# Minibinder design against molybdenum cofactor guanylyltransferase

Target, molybdenum cofactor guanylyltransferase: MTAFTGVILAGGQGSRMGGQDKGLLIMRGEPLYQHVLQRLRPQVDIVLISANRNIDHYQLSGCQVVTDSIKDYPGPLAGMLSGLRNSPTEWVVFCACDTPNIPGDLVARLWQQRNNALVVWVKSSQRDHPTLALMNKAIADDLEAWLMRGERRLMQFMREHGGHSVSFSDPESAFSNINTPDDLVEQEKS

Starting binder: IPDYLRRARAGAIRELIRINAEFLPAPLLRRFFERQVRGRLEADPGDPAAAAALRELDRHLREAR

In silico complex, binder last:
Amino acid sequence: MTAFTGVILAGGQGSRMGGQDKGLLIMRGEPLYQHVLQRLRPQVDIVLISANRNIDHYQLSGCQVVTDSIKDYPGPLAGMLSGLRNSPTEWVVFCACDTPNIPGDLVARLWQQRNNALVVWVKSSQRDHPTLALMNKAIADDLEAWLMRGERRLMQFMREHGGHSVSFSDPESAFSNINTPDDLVEQEKS
Amino acid sequence: IPDYLRRARAGAIRELIRINAEFLPAPLLRRFFERQVRGRLEADPGDPAAAAALRELDRHLREAR
């Protein structure tokens, strides 16, 4: 049996200038990252949370919280590197904290369709979801070198290291990001 | 079922109110936070962190009407 570590990417350093920690936005009475955790935890052996602020909030999950070793890097790559470095297992699945409706068999499908690749990611009917990805720890040194060169493009990294997408025929709503107040309000009506 | 809001410290609740007030309309902000904050003050009326959380909540509710 292959063992998996799940990493929830909650280190939102990117598009909002210190204003919002997306993982802590409340949807249906629970923080957004908790919705991801509830769906991911049954699929993996252990969960880590990648976060750089509000660490005490994420620690309430009982999961180990890991911080970026490479500071002030935009995008998810630094959190992914920290997840790979701190994983107790060879295989790591990443989930962005703003995808609360991920399929209950996400990890199984990525694993079964990997075709011996060390990196695979979700492609829905409408687009690629590179922050929903399965990676082997063996690429951690390559990822670090990528970051140290100042490269930011996650999809380019994954493709250059033999990665490919895995098609998911699930409804697009399974992969929808929570980005706006209207997105949260819509989740409350269900 | 996670009970995150019940387990958080009162100072952490104030921070969560601030974070969520930018996104949640006042009815939802009240729905999620008011009972938690008032419950903490009922249990410990002298808790300055719970009092600060209530003031933070009330400020956002007044601004929204």

All structures and binding effects here are predicted by computation, not measured at the bench.

## 1. R7G and E15R

In the starting binder, R7 on helix 1 grazes target L60, and E15 on helix 2 grazes target H57. If you make R7G and E15R, predicted binding goes down, so the starting design remains the parent.

R15 gains a salt bridge to target D56 and a hydrogen bond to H57, which do not explain the loss. Glycine may destabilize helix 1, but the mutations are not tested separately.

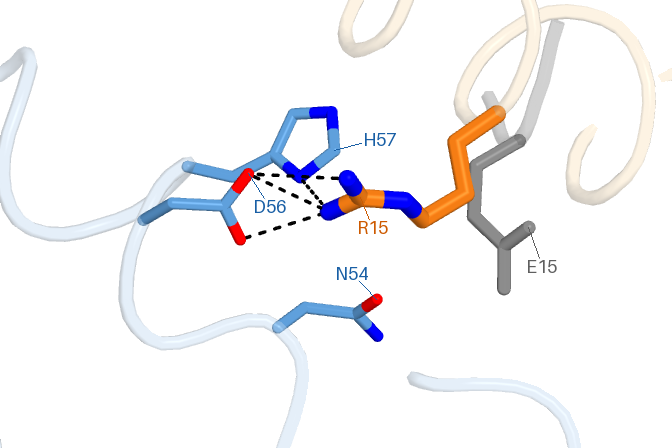
E15R near target N54, D56 and H57, with the old side chain gray, the new one orange and target residues blue. Dashes in these pictures mark polar contacts in a single prediction; the text follows the consensus of the predictions, so the two can differ.

## 2. L16V and L28V

Binder L16 on helix 2 rests against target H57, and L28 on helix 3 against target E188. L16V and L28V are evaluated together, and the predicted effect is unfavorable.

The candidate has no reliable bound structure and is dropped. Valine is shorter than leucine and less suited to helices, so either reach or fold could suffer.

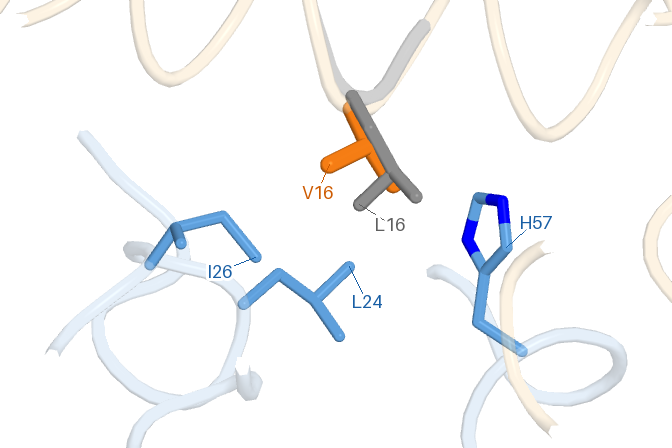
L16V near target L24, I26 and H57.

## 3. P2E and Y4F

Binder P2, in a loop, brushes target E30. Y4 on helix 1 lies against target P31 and L60 and hydrogen-bonds to the H57 backbone. P2E with Y4F probably impairs binding, and the parent stands.

The model finds no convincing placement. Phenylalanine lacks the hydrogen-bonding hydroxyl, and E2 may repel target E30; either could contribute.

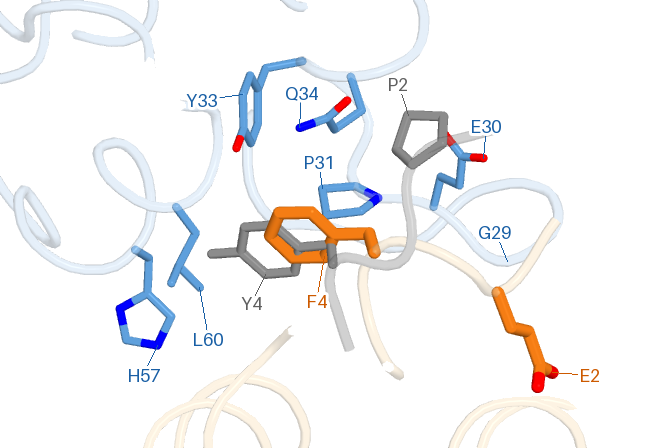
Y4F and P2E, with target G29, E30, P31, H57 and L60.

## 4. F23Q and F32W

Binder F23 on helix 2 contacts target Q20, L25, T180, P181 and L184. F32 on helix 3 meets target I26, R28, G29 and E188. With F23Q and F32W, predicted affinity rises, and this candidate becomes the parent.

Q23 sits against target M17, Q20 and L25 and hydrogen-bonds to the M17 backbone. W32 keeps only I26, while binder Y4 gains contact with target I26 and a hydrogen bond to the G29 backbone. The new bonds may help, though neither mutation can take sole credit.

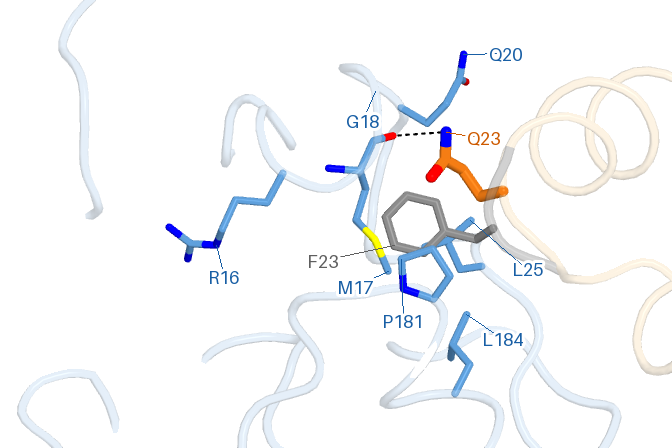
F23Q among target M17, Q20, L25, P181 and L184.

## 5. A8Y

Binder A8, in the loop after helix 1, only skims target L60. If you make A8Y, binding is expected to weaken, so alanine stays.

Y8 reaches target H57 and L60, but binder L16 loses its hold on H57. The ring may displace an existing contact more than it adds a useful one.

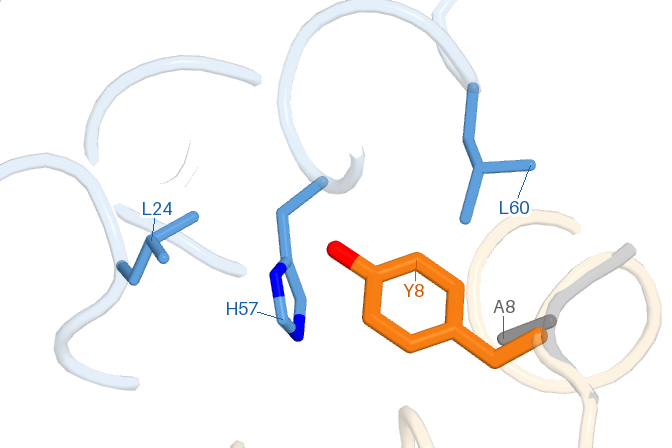
A8Y near target L24, H57 and L60.

## 6. E15R and W32F

Binder E15 lightly touches target N54 and H57, and W32 leans on target I26. For E15R with W32F, the computed call is strongly unfavorable, and neither is kept.

R15 hydrogen-bonds to target N54, F32 touches I26 and E188, and binder Y4 trades its G29 backbone bond for one to H57. Both candidates carrying R15 lose despite new polar contacts, but each has another mutation, so the blame remains unassigned.

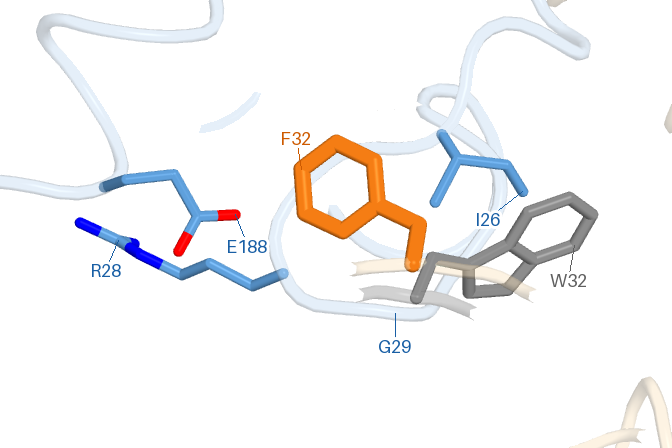
W32F near target I26, R28, G29 and E188.

## 7. I19R and Q36H

Binder I19 on helix 2 packs against target L24, and Q36 on helix 3 against target G29. I19R with Q36H probably impairs binding severely, leaving the parent in place.

No dependable complex emerges. A charged arginine against a hydrophobic leucine is a plausible cause, although H36 may contribute.

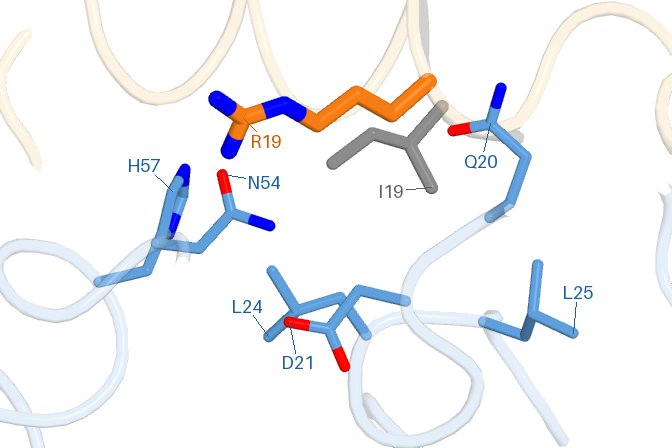
I19R laid onto the parent's pose, near target Q20, D21, L24 and L25.

## 8. R9E

Binder R9 sits in the loop between helices 1 and 2, with no lasting target contact. R9E reverses its charge, and predicted affinity falls sharply. Arginine stays.

The binder's placement becomes uncertain, and direct contacts offer no explanation. The mutation might disturb the binder's own structure or its overall electrostatic match to the target.

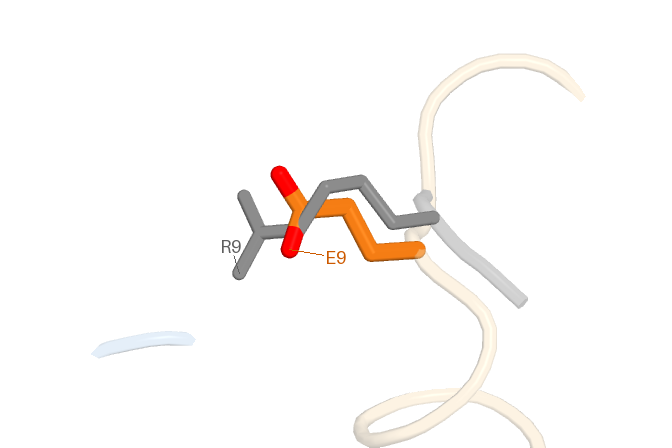
R9E, with no target residue close enough to draw.

## 9. Q36Y

Binder Q36 lies against the target loop at G29. If you make Q36Y, modelled binding goes down, and the parent is retained.

Y36 makes no stable target contact, and binder Y4 shifts from target I26 and G29 toward H57 and L60. The bulky ring may change how the helices sit, though the contacts do not establish a cause.

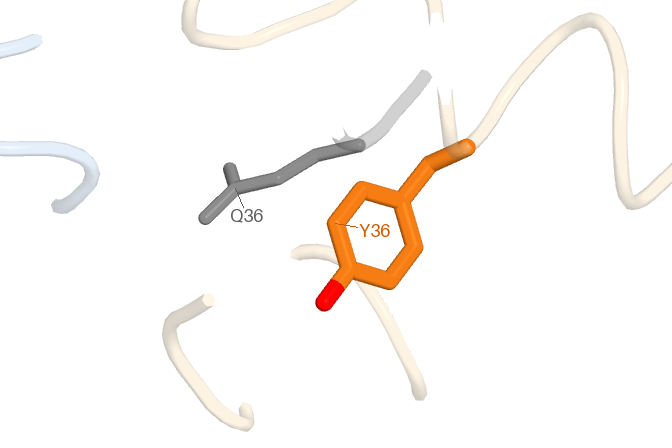
Q36Y, with the old binder laid onto the new pose and no target residue close enough to draw.

## 10. Q23V

Binder Q23 touches target M17, Q20 and L25 and hydrogen-bonds to the M17 backbone. The predicted effect of Q23V is favorable, making this candidate the parent.

V23 loses the hydrogen bond but keeps those neighbors and adds target P181. A compact nonpolar group likely suits this largely hydrophobic patch better than an amide. Binder Y4 again moves toward target H57 and L60, so that shift need not be harmful.

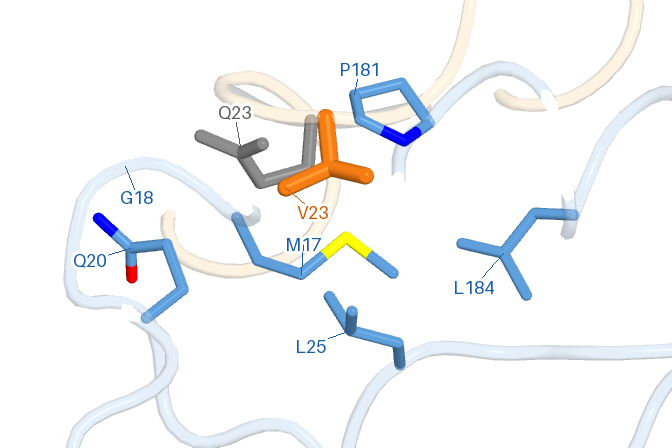
Q23V among target M17, Q20, L25 and P181.

## 11. L16S and N20I

On helix 2, binder L16 contacts target L24 and H57. N20 rests on target L25 and I26 and hydrogen-bonds to the backbone of L24 and I26. L16S with N20I probably weakens binding greatly, and both are discarded.

The candidate yields no trustworthy pose. Serine offers little hydrophobic surface and isoleucine cannot form side-chain hydrogen bonds, so either loss could be responsible.

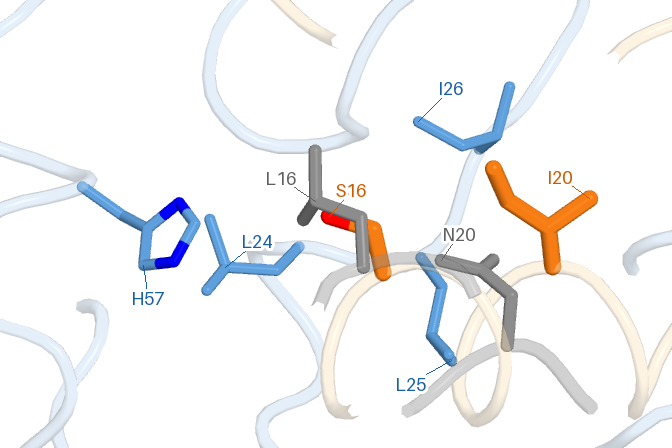
N20I and L16S laid onto the parent's pose, near target L24, L25, I26 and H57.

## 12. A12L

Binder A12 on helix 2 just reaches target H57. When it is changed through A12L, predicted affinity rises greatly, and the candidate becomes the parent.

L12 nestles against target H57 and L60, apparently filling space that alanine leaves open. Binder Y4 leaves L60 and returns to target I26 and G29, regaining the G29 backbone bond.

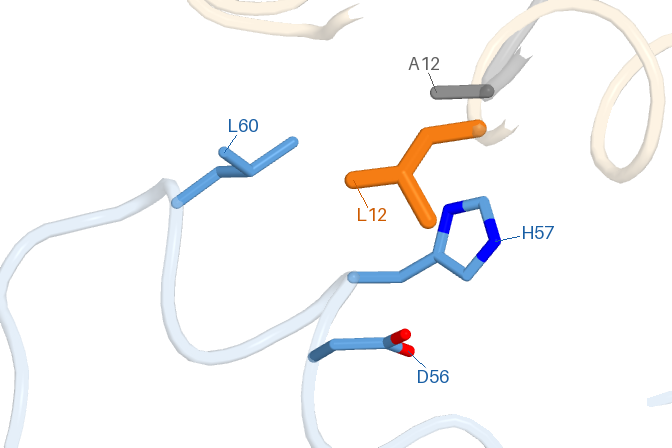
A12L near target D56, H57 and L60.

## 13. Y4L and E22S

Binder Y4 covers target I26, G29, E30 and P31 and hydrogen-bonds to the G29 backbone. E22 on helix 2 contacts target Q20. If you make Y4L and E22S, expected binding drops steeply, so the parent stays.

L4 settles against target P31, Q34 and L60, while S22 hydrogen-bonds to Q20. The salt bridge from binder R31 to target E188 disappears. Losing tyrosine's ring and hydroxyl is a likely cost, but Y4L is not isolated.

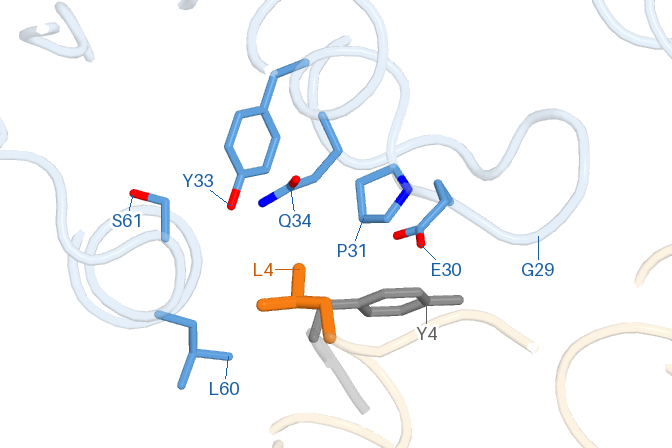
Y4L near target G29, E30, P31, Q34 and L60.

## 14. Q36T

Binder Q36 still rests on target G29. Q36T is evaluated, and the computed call is about neutral; the parent keeps glutamine.

T36 has no persistent target contact, suggesting that the G29 contact is dispensable. The earlier penalty for Q36Y therefore more likely reflects tyrosine's bulk.

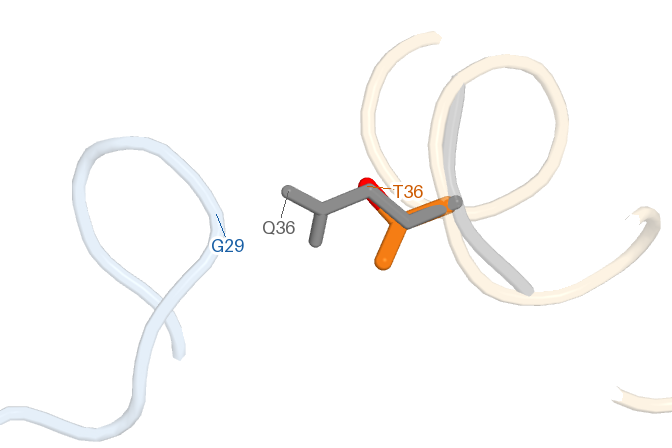
Q36T near target G29.

## 15. L12W

Binder L12 fits against target H57 and L60. L12W probably impairs binding badly, and leucine is retained.

W12 keeps both neighbors and adds target D56, while binder Y4 slips from target I26 and G29 toward Q34, H57 and L60. The indole may be too large to let the binder seat as before.

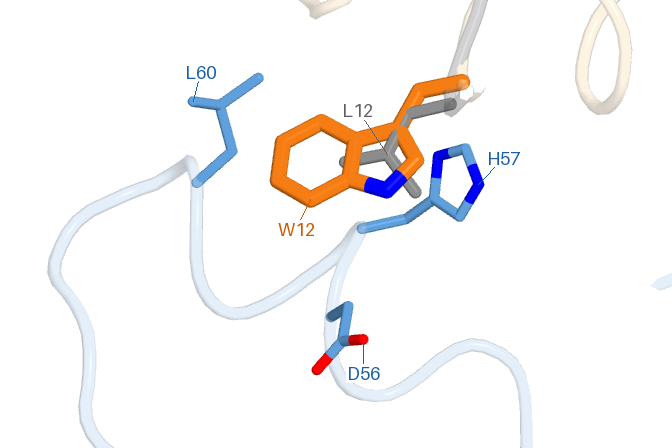
L12W near target D56, H57 and L60.

## 16. L12Q

Binder L12 presents a nonpolar surface to target H57 and L60. With L12Q, predicted affinity falls, and the parent is unchanged.

Q12 keeps both contacts and hydrogen-bonds to target D56, while binder Y4 again leaves target I26 and G29. The new bond probably does not repay the cost of placing a polar amide against L60.

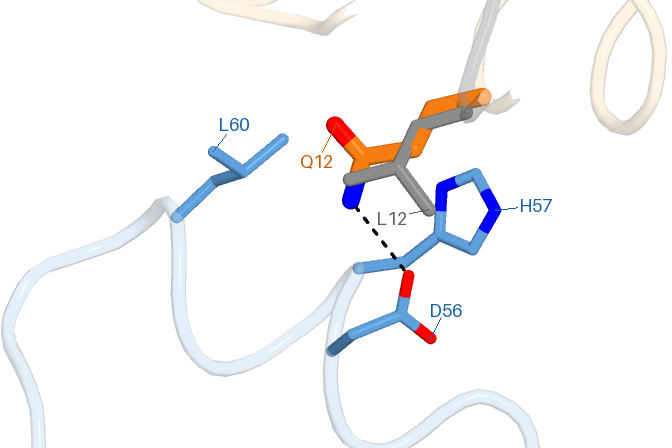
L12Q near target D56, H57 and L60.

## The best design and what the target favors

The best design is candidate 12, which carries A12L, F23V and F32W. It has a confidently modelled interface and is predicted to bind far better than the starting binder.

Final sequence: IPDYLRRARAGLIRELIRINAEVLPAPLLRRWFERQVRGRLEADPGDPAAAAALRELDRHLREAR

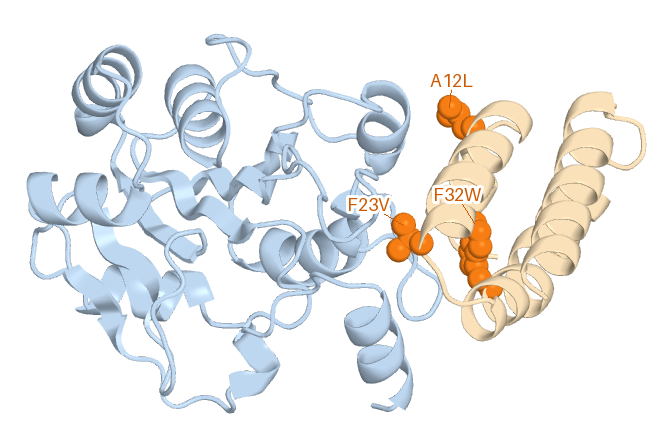
The final complex, with the target pale blue, the binder pale orange and side chains that differ from the start as orange spheres.

The predictions favor well-fitted nonpolar side chains on binder helix 2. Position 12, against target H57 and L60, prefers leucine to smaller alanine, bulkier tryptophan or polar glutamine. Position 23, against target M17, L25 and P181, prefers valine to glutamine.

They also favor keeping the binder's other anchors, though this evidence comes from paired mutations. Y4 offers a ring and a hydrogen bond to the target loop around G29. L16 and I19 supply hydrophobic packing, N20 bonds to the backbone of target L24 and I26, and W32 covers target I26. L28 packs against target L184, V185 and E188, and R31 pairs with E188, a salt bridge never tested directly.

The predictions disfavor tyrosine at binder positions 8 and 36, although 36 tolerates threonine, and strongly disfavor glutamate at 9, even without a steady target contact there. Extra hydrogen bonds or salt bridges around target N54 and D56 appear only in candidates predicted to bind less well, so hydrophobic fit is the better-supported guide on that side.